# Reading a nanobody interface on citrate lyase acyl carrier protein

How does a binder grip a surface that mixes exposed backbone, greasy patches and charges of both signs? This site on bacterial citrate lyase acyl carrier protein offers a strand edge, a neighbouring helix, and a scatter of lysines and glutamates. Any polar group that a binder buries here gives up water and needs a partner in return.

Target: MEILKPAKAGTLESSDIYITIYPNESEGINIKLESIVMKQFGSQIKRVITKTLEEMGVENADVIAVDKGALDCTIQARVEAAAIRSSK

Starting nanobody: QVQLVESGGGLVQAGGSLRLSCAASGRTFYIDRMGWFRQAPGKEREIVGAINLDDGTTYYADSVRGRVTISRDYAQNTVYLQMNSLKPEDTAVYYCAATEIYSTRGNPPQEYYKYWGQGTQVTVSS

Folding the sequences together gives this model.
Amino acid sequence: MEILKPAKAGTLESSDIYITIYPNESEGINIKLESIVMKQFGSQIKRVITKTLEEMGVENADVIAVDKGALDCTIQARVEAAAIRSSK
Amino acid sequence: QVQLVESGGGLVQAGGSLRLSCAASGRTFYIDRMGWFRQAPGKEREIVGAINLDDGTTYYADSVRGRVTISRDYAQNTVYLQMNSLKPEDTAVYYCAATEIYSTRGNPPQEYYKYWGQGTQVTVSS
């Protein structure tokens, strides 16, 4: 799957994560994360985002993520939605 | 905000060793990676190496590979650059830099580094 245009998914509400995804010029996956649980779960959140994109066959994307305490399954769902929307 | 302060620069003879330190303060848990860069007179700034603060993975530029080691003191938010077998061509201002951006690339572009220290001079005499 190739990221072809900017797209977003999720909200800034409690227990959600707001994902914005952008194409890049073969610069790998790059994630800027802001999270209310950054200290405890920041590395885990970045890993879920990365793994989700890799499993979808995405090699190159810039991601801005704003997390308000989303569960891993919510993070996965929002990343999948943003990637699908960006590939069309 | 993150503030970075380098220390440990100075004059050293060729073949010698020097240890640089970079102390980070402020919102440091947002930092994904810290790196060391250098700029010699009349040359472009270049990466020396970097360390990912989550898993400790290191990157070293070919020009210094085998002669430098980057390590961290987790408790004090401090990163070290140990330089051995120094050569006159290692003479430069050495900068500590940090980024909040995680990258699957081993060495993200210099433009990703948002925070920079003031630099510390290293002079290697022949």
């Amino acid at each position: 799957m190739e990221i072809l245009k900017p797209a977003k998914a999720g909200t800034l509400e409690s227990s959600d994560i707001y994902i914005t995804i952008y194409p890049n010029e073969s610069e790998g996956i790059n994630i800027k994360l802001e999270s209310i649980v950054m200290k405890q779960f920041g590395s885990q959140i970045k890993r879920v985002i990365t793994k989700t994109l890799e499993e979808m066959g995405v090699e190159n994307a810039d991601v801005i993520a704003v997390d308000k305490g989303a569960l891993d399954c919510t993070i996965q769902a929002r990343v999948e939605a943003a990637a699908i929307r960006s590939s069309k | 905000q993150v503030q970075l302060v380098e220390s440990g620069g100075g004059l050293v003879q060729a073949g010698g060793s020097l240890r640089l330190s970079c102390a980070a303060s402020g919102r440091t848990f947002y930092i994904d990676r810290m790196g060391w860069f250098r700029q010699a007179p009349g040359k472009e700034r270049e990466i020396v190496g970097a360390i990912n603060l989550d898993d400790g993975t290191t990157y070293y530029a070919d020009s210094v590979r085998g002669r430098v080691t980057i390590s961290r003191d987790y408790a004090q938010n401090t990163v070290y650059l140990q330089m051995n077998s120094l050569k006159p061509e290692d003479t430069a201002v050495y900068y500590c830099a940090a980024t909040e951006i995680y990258s699957t690339r081993g060495n993200p572009p210099q433009e990703y580094y948002k925070y920079w220290g003031q630099g510390t001079q290293v002079t290697v005499s022949s």

The structures are predictions, and every binding verdict is computed from them rather than measured. Numbering runs sequentially along each chain, with no antibody scheme. Each round alters the parent sequence, meaning the best design so far.

## Round 1

Problem: In CDR1, the binder's Tyr30 packs against target Glu34 and Met38 and hydrogen-bonds to the backbone of target Ser35. Should we prioritize Tyr30Leu?

Solution: No, predicted binding falls sharply, and no reliable pose emerges. Leucine is greasy but has neither the ring nor the hydroxyl, and either loss could matter.

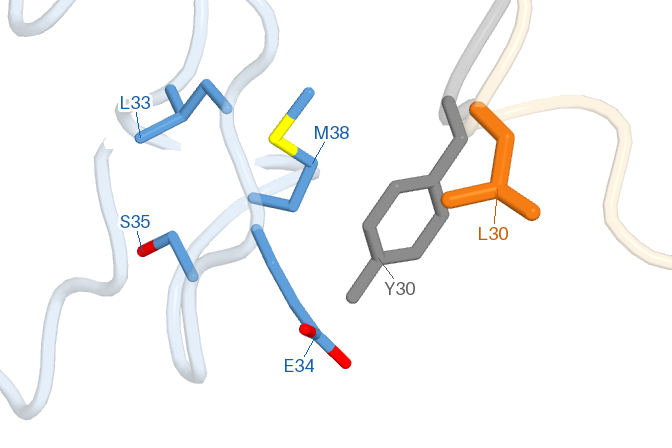
Tyr30Leu laid onto the parent's pose near target Glu34, Ser35 and Met38, with the old side chain gray, the new one orange and target residues blue. Only one of the repeated predictions is pictured each time, with dashes for its possible hydrogen bonds; the text goes by what most predictions agree on, which may be fewer bonds.

## Round 2

Problem: Would you expect Tyr30Lys, a positive charge beside target Glu34, to help the binder engage?

Solution: No, it should hinder engagement badly. The complex cannot be modelled with confidence. A possible salt bridge seems a poor substitute for tyrosine's packing and its bond to the backbone.

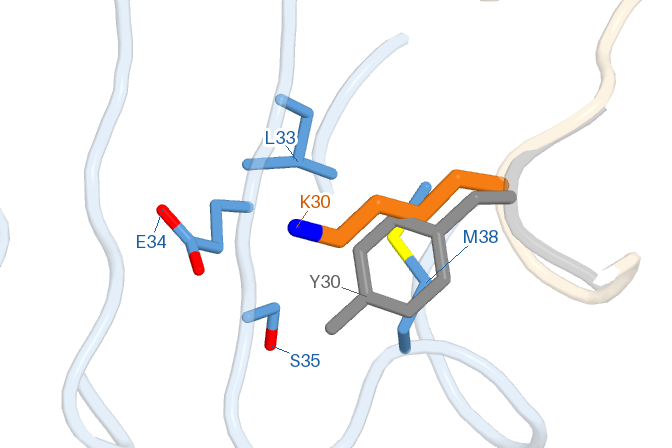
Tyr30Lys laid onto the parent's pose near target Glu34, Ser35 and Met38.

## Round 3

Problem: The binder's Phe29, also in CDR1, rests on target Met38 and Lys39. What would you expect Phe29Tyr to do to binding, if anything?

Solution: Probably strengthen it, so the replacement enters the parent sequence. Tyr29 keeps the same partners, while binder Arg27 gains a salt bridge and binder Tyr30 a hydrogen bond, both with target Glu34. Binder Asp54 switches its salt bridge from target Lys46 to Arg47. The gain may come from the loop settling differently, since the new hydroxyl shows no bond of its own.

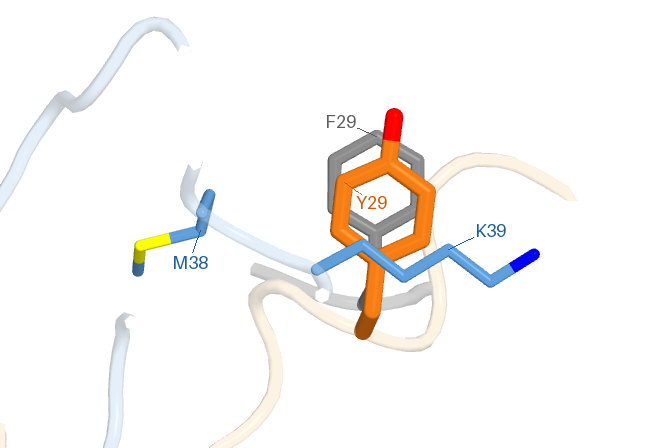
Phe29Tyr beside target Met38 and Lys39.

## Round 4

Problem: Binder Tyr30 now bonds to target Glu34 and Ser35, while Arg105 in CDR3 packs on target Glu27 and hydrogen-bonds to its backbone and to target Asn30. Does Tyr30Phe with Arg105Ala weaken or strengthen binding?

Solution: It weakens predicted binding greatly, leaving no dependable pose. Both replacements remove hydrogen-bonding groups, so we cannot divide the blame.

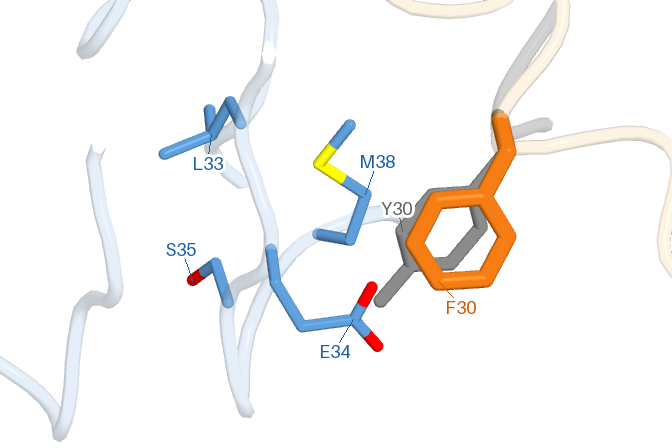
Tyr30Phe laid onto the parent's pose near target Glu34, Ser35 and Met38.

## Round 5

Problem: In CDR3, Ile101 grazes target Asn30, Ile31 and Lys32. Its neighbour Tyr102 pairs backbone to backbone with target Ile31 and packs on Ile31 and Lys46. Is a variant with Ile101Tyr and Tyr102Met going to bind worse?

Solution: Yes, far worse in the prediction, with no convincing placement. Added bulk at one position or a lost ring at the other may unsettle the backbone pairing.

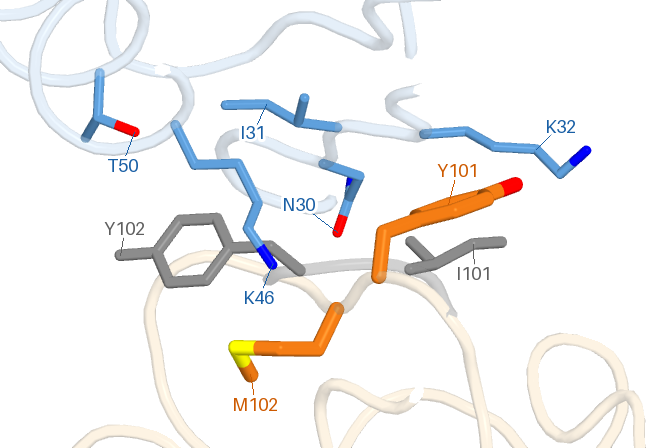
Ile101Tyr and Tyr102Met laid onto the parent's pose near target Asn30, Ile31, Lys32, Lys46 and Thr50.

## Round 6

Problem: Binder Tyr30 lies on target Glu34 and Met38, and binder Tyr102 on target Ile31 and Lys46. What is the effect of Tyr30Trp with Tyr102Trp?

Solution: Negative. The computed loss is large and the pose uncertain. Tryptophan is aromatic too, but its wider ring and differently placed donor may misfit at either site.

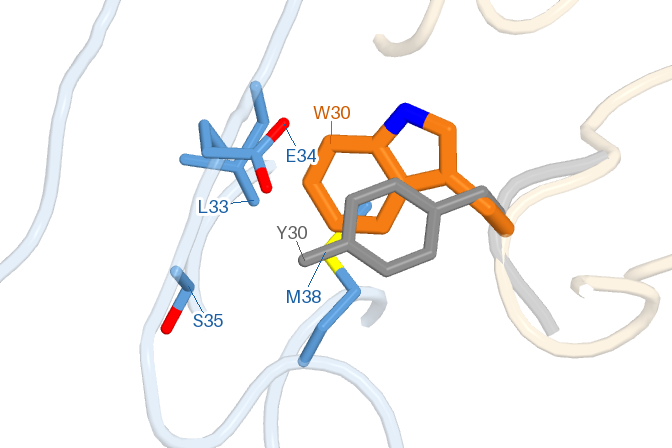
Tyr30Trp laid onto the parent's pose near target Glu34, Ser35 and Met38.

## Round 7

Problem: Neither Thr57 in CDR2 nor Glu111 in CDR3 has a steady target contact. Should we prioritize Thr57Ser with Glu111Ser?

Solution: Yes, predicted binding rises, and both join the parent sequence. Neither serine makes a steady contact either, so the contacts do not explain the gain or tell us which replacement matters.

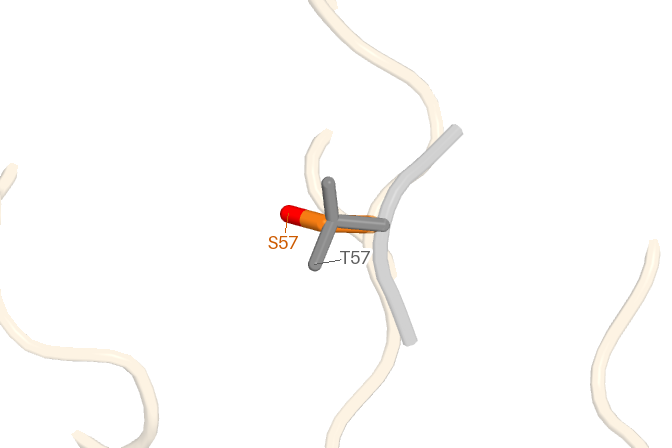
Thr57Ser, with no target residue close enough to draw.

## Round 8

Problem: Tyr112 in CDR3 packs on target Asn30 and hydrogen-bonds to it. Would you expect Tyr112Ser to help?

Solution: No, it should hinder engagement severely. Ser112 has no lasting contact with the target. It retains a hydroxyl, but probably lacks the reach to deliver it, and has no ring to cover the asparagine.

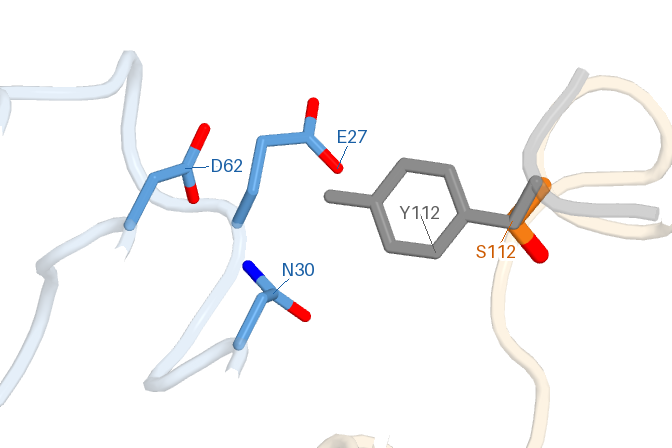
Tyr112Ser with target Glu27, Asn30 and Asp62.

## Round 9

Problem: Binder Tyr30 bonds to target Glu34 and Ser35, and binder Tyr102 lies against target Ile31 and Lys46. What would you expect from Tyr30Phe with Tyr102Ser?

Solution: Probably much weaker binding, with no trustworthy pose. One position loses its hydroxyl and the other its ring, and either could be responsible.

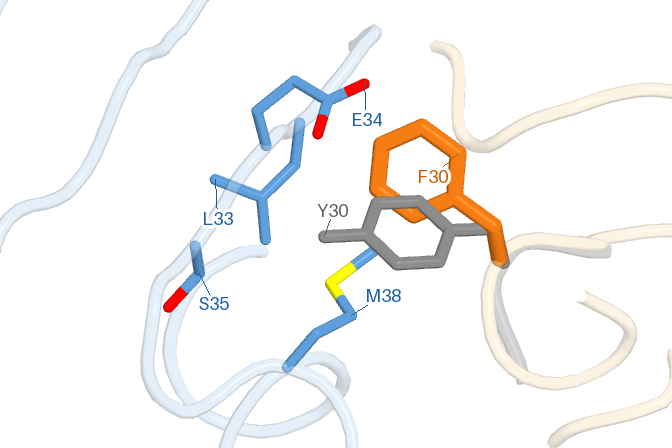
Tyr30Phe laid onto the parent's pose near target Glu34, Ser35 and Met38.

## Round 10

Problem: Histidine offers a smaller polar ring for binder Tyr30's place against target Glu34, Ser35 and Met38. Does Tyr30His weaken or strengthen binding?

Solution: It weakens modelled binding greatly. His30 still packs on target Met38, but both hydrogen bonds and the packing on Glu34 disappear. The shorter side chain probably cannot span the same partners.

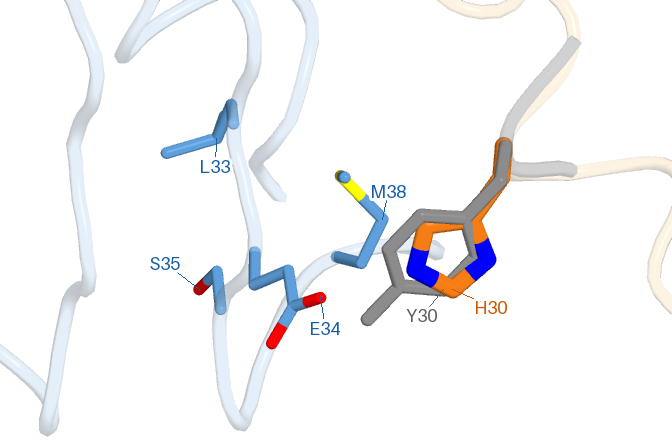
Tyr30His beside target Glu34, Ser35 and Met38.

## Round 11

Problem: Asp54 in CDR2 hydrogen-bonds to Ser43 on the target helix. Is the Asp54Asn variant going to bind worse?

Solution: Yes, it is predicted to bind worse, although Asn54 keeps that bond. With shape nearly unchanged, charge is the likely difference: target Lys46 and Arg47 lie nearby and could attract a carboxylate even without a steady salt bridge.

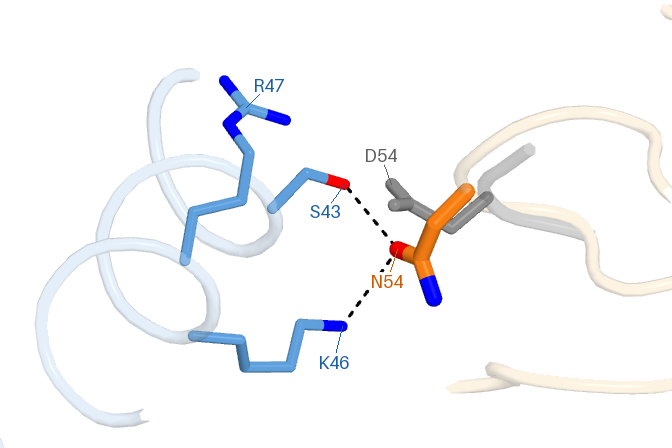
Asp54Asn beside target Ser43, Lys46 and Arg47.

## Round 12

Problem: Return to binder Tyr30 and its contacts with target Glu34, Ser35 and Met38. What is the effect of Tyr30Ser?

Solution: Negative, though the predicted loss is smaller than with leucine, lysine or histidine. Ser30 makes no steady contact, while binder Tyr102 gains packing on target Thr50. Perhaps a small residue lets the binder adjust where a larger misfit does not.

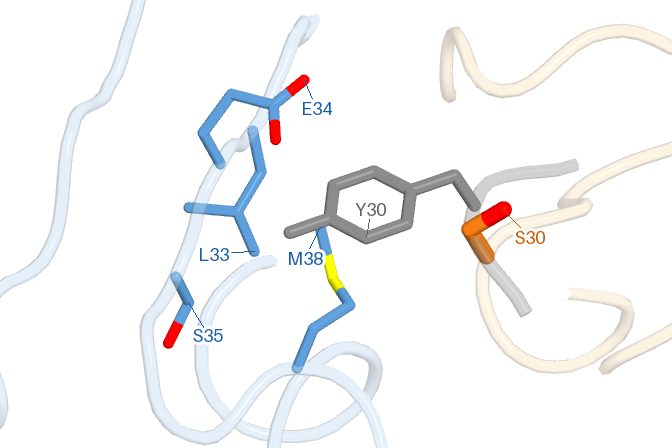
Tyr30Ser with target Glu34, Ser35 and Met38.

## Round 13

Problem: Arg27 in CDR1 forms a salt bridge with target Glu34, and binder Tyr112 holds target Asn30. Should we prioritize Arg27Tyr with Tyr112Glu?

Solution: No, computed binding falls steeply and the binder finds no reliable position. Round 8 suggests that losing Tyr112 could suffice, so this says little about Arg27 alone.

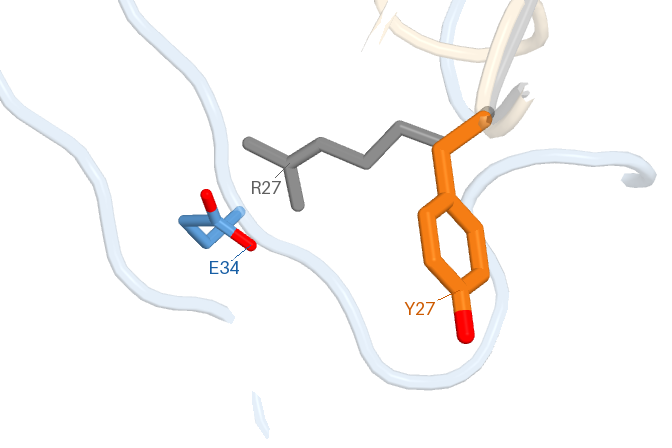
Arg27Tyr laid onto the parent's pose near target Glu34.

## Round 14

Problem: Binder Ile101 only brushes target Asn30, Ile31 and Lys32. Would you expect its isomer, through Ile101Leu, to help?

Solution: No, it should hinder engagement considerably. Leu101 packs on all three residues, binder Pro109 meets target Glu27, and binder Tyr112 trades its hydrogen bond with target Asn30 for one with Asp62. Meanwhile binder Arg27 and Tyr30 lose their bonds to target Glu34. Closer local packing seems to shift the binder at the expense of more valuable contacts.

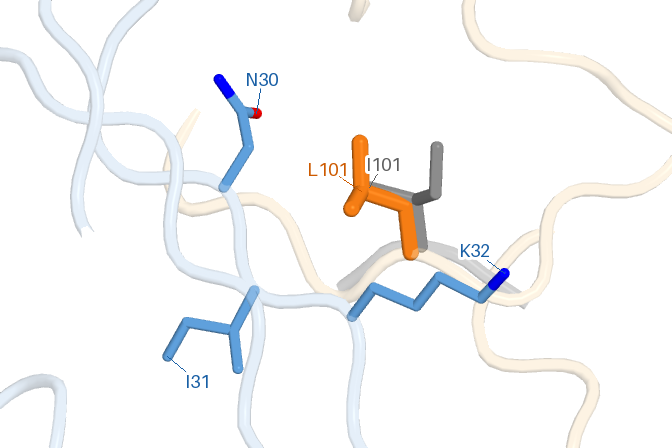
Ile101Leu beside target Asn30, Ile31 and Lys32.

## Round 15

Problem: What would you expect Tyr30Trp alone to do, where the binder's tyrosine meets target Glu34, Ser35 and Met38?

Solution: Probably weaken binding a great deal, and no credible pose appears. This replacement could therefore account for round 6 by itself. The site seems to need tyrosine's particular geometry more than extra aromatic surface.

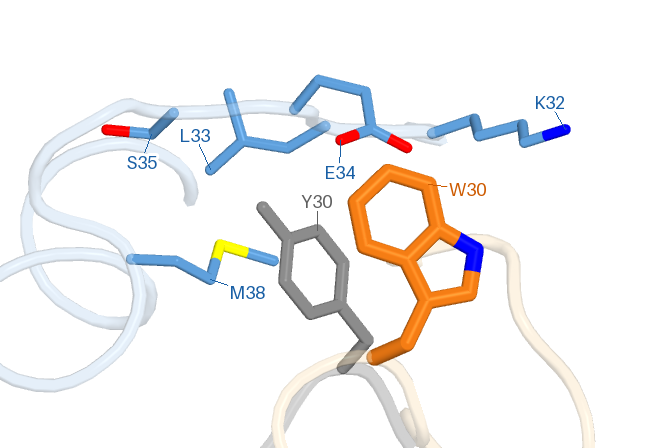
Tyr30Trp laid onto the parent's pose near target Lys32, Glu34, Ser35 and Met38.

## Round 16

Problem: The binder's Met34 in CDR1 and Gly106 in CDR3 make no steady target contact. Does Met34Thr with Gly106Lys weaken or strengthen binding?

Solution: It strengthens predicted binding, and both enter the parent sequence. Neither new residue holds the target. An effect on loop shape is possible, but the contacts offer no explanation, and neither replacement can take sole credit.

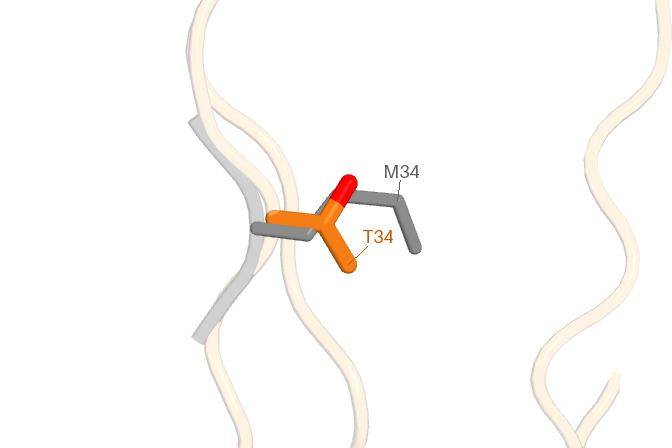
Met34Thr, with no target residue close enough to draw.

## Round 17

Problem: Asp32 in the binder's CDR1 forms a salt bridge with target Lys46. Is the Asp32Ser variant going to bind worse?

Solution: No, it is predicted to bind better, and we keep it. Ser32 only grazes target Lys46, binder Asp54 gains packing on that lysine, and binder Arg105 loses its bond to the backbone of target Glu27. Asp54 also forms a salt bridge with Lys46 in this model, so one acidic partner may serve better than two crowded together.

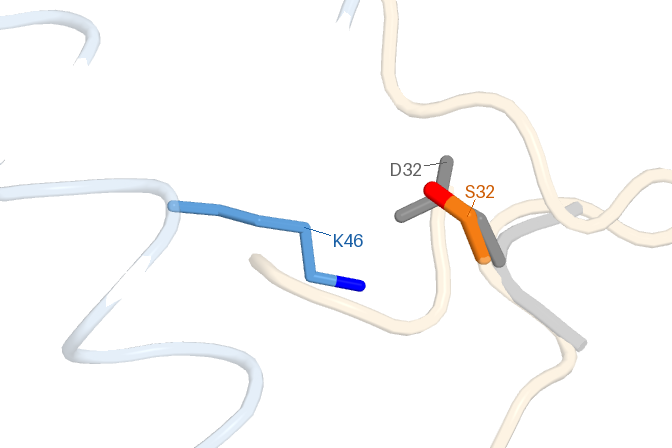
Asp32Ser beside target Lys46.

## What this target wants

The best design carries Phe29Tyr, Asp32Ser, Met34Thr, Thr57Ser, Gly106Lys and Glu111Ser. It has a confidently modelled interface and is predicted to bind far better than the start.

Final nanobody: QVQLVESGGGLVQAGGSLRLSCAASGRTYYISRTGWFRQAPGKEREIVGAINLDDGSTYYADSVRGRVTISRDYAQNTVYLQMNSLKPEDTAVYYCAATEIYSTRKNPPQSYYKYWGQGTQVTVSS

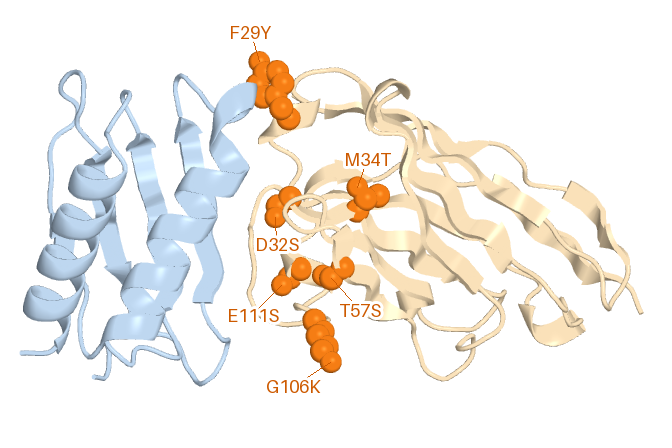
The final complex, with the target pale blue, the binder pale orange and side chains that differ from the start as orange spheres.

In CDR1, the predictions favor tyrosine at binder position 30, packing on target Glu34 and Met38 while bonding to Glu34 and the Ser35 backbone. No substitute tried matches it. Binder Arg27 adds a salt bridge to the same glutamate, and tyrosine is preferred to phenylalanine at binder position 29, against target Lys39. Facing target Ser43 and Lys46, the models favor an aspartate at binder position 54 and a small neutral residue at 32.

In CDR3, Tyr102 and Thr104 pair with the backbone of target Ile31 and Ile29, while binder Ser103 and Tyr112 hydrogen-bond to target Asn30. Position 112 appears to need tyrosine's reach and ring. Keeping binder Tyr102 and Arg105 is prudent, although neither is tested alone. Binder Lys114 remains near the like charge of target Lys32, at an unknown cost.

The predictions argue against replacing binder Tyr30, shrinking Tyr112, neutralizing Asp54 or exchanging Ile101 for leucine. They also caution against judging a contact in isolation: tighter packing or an extra salt bridge helps only if the rest of the interface can accommodate it.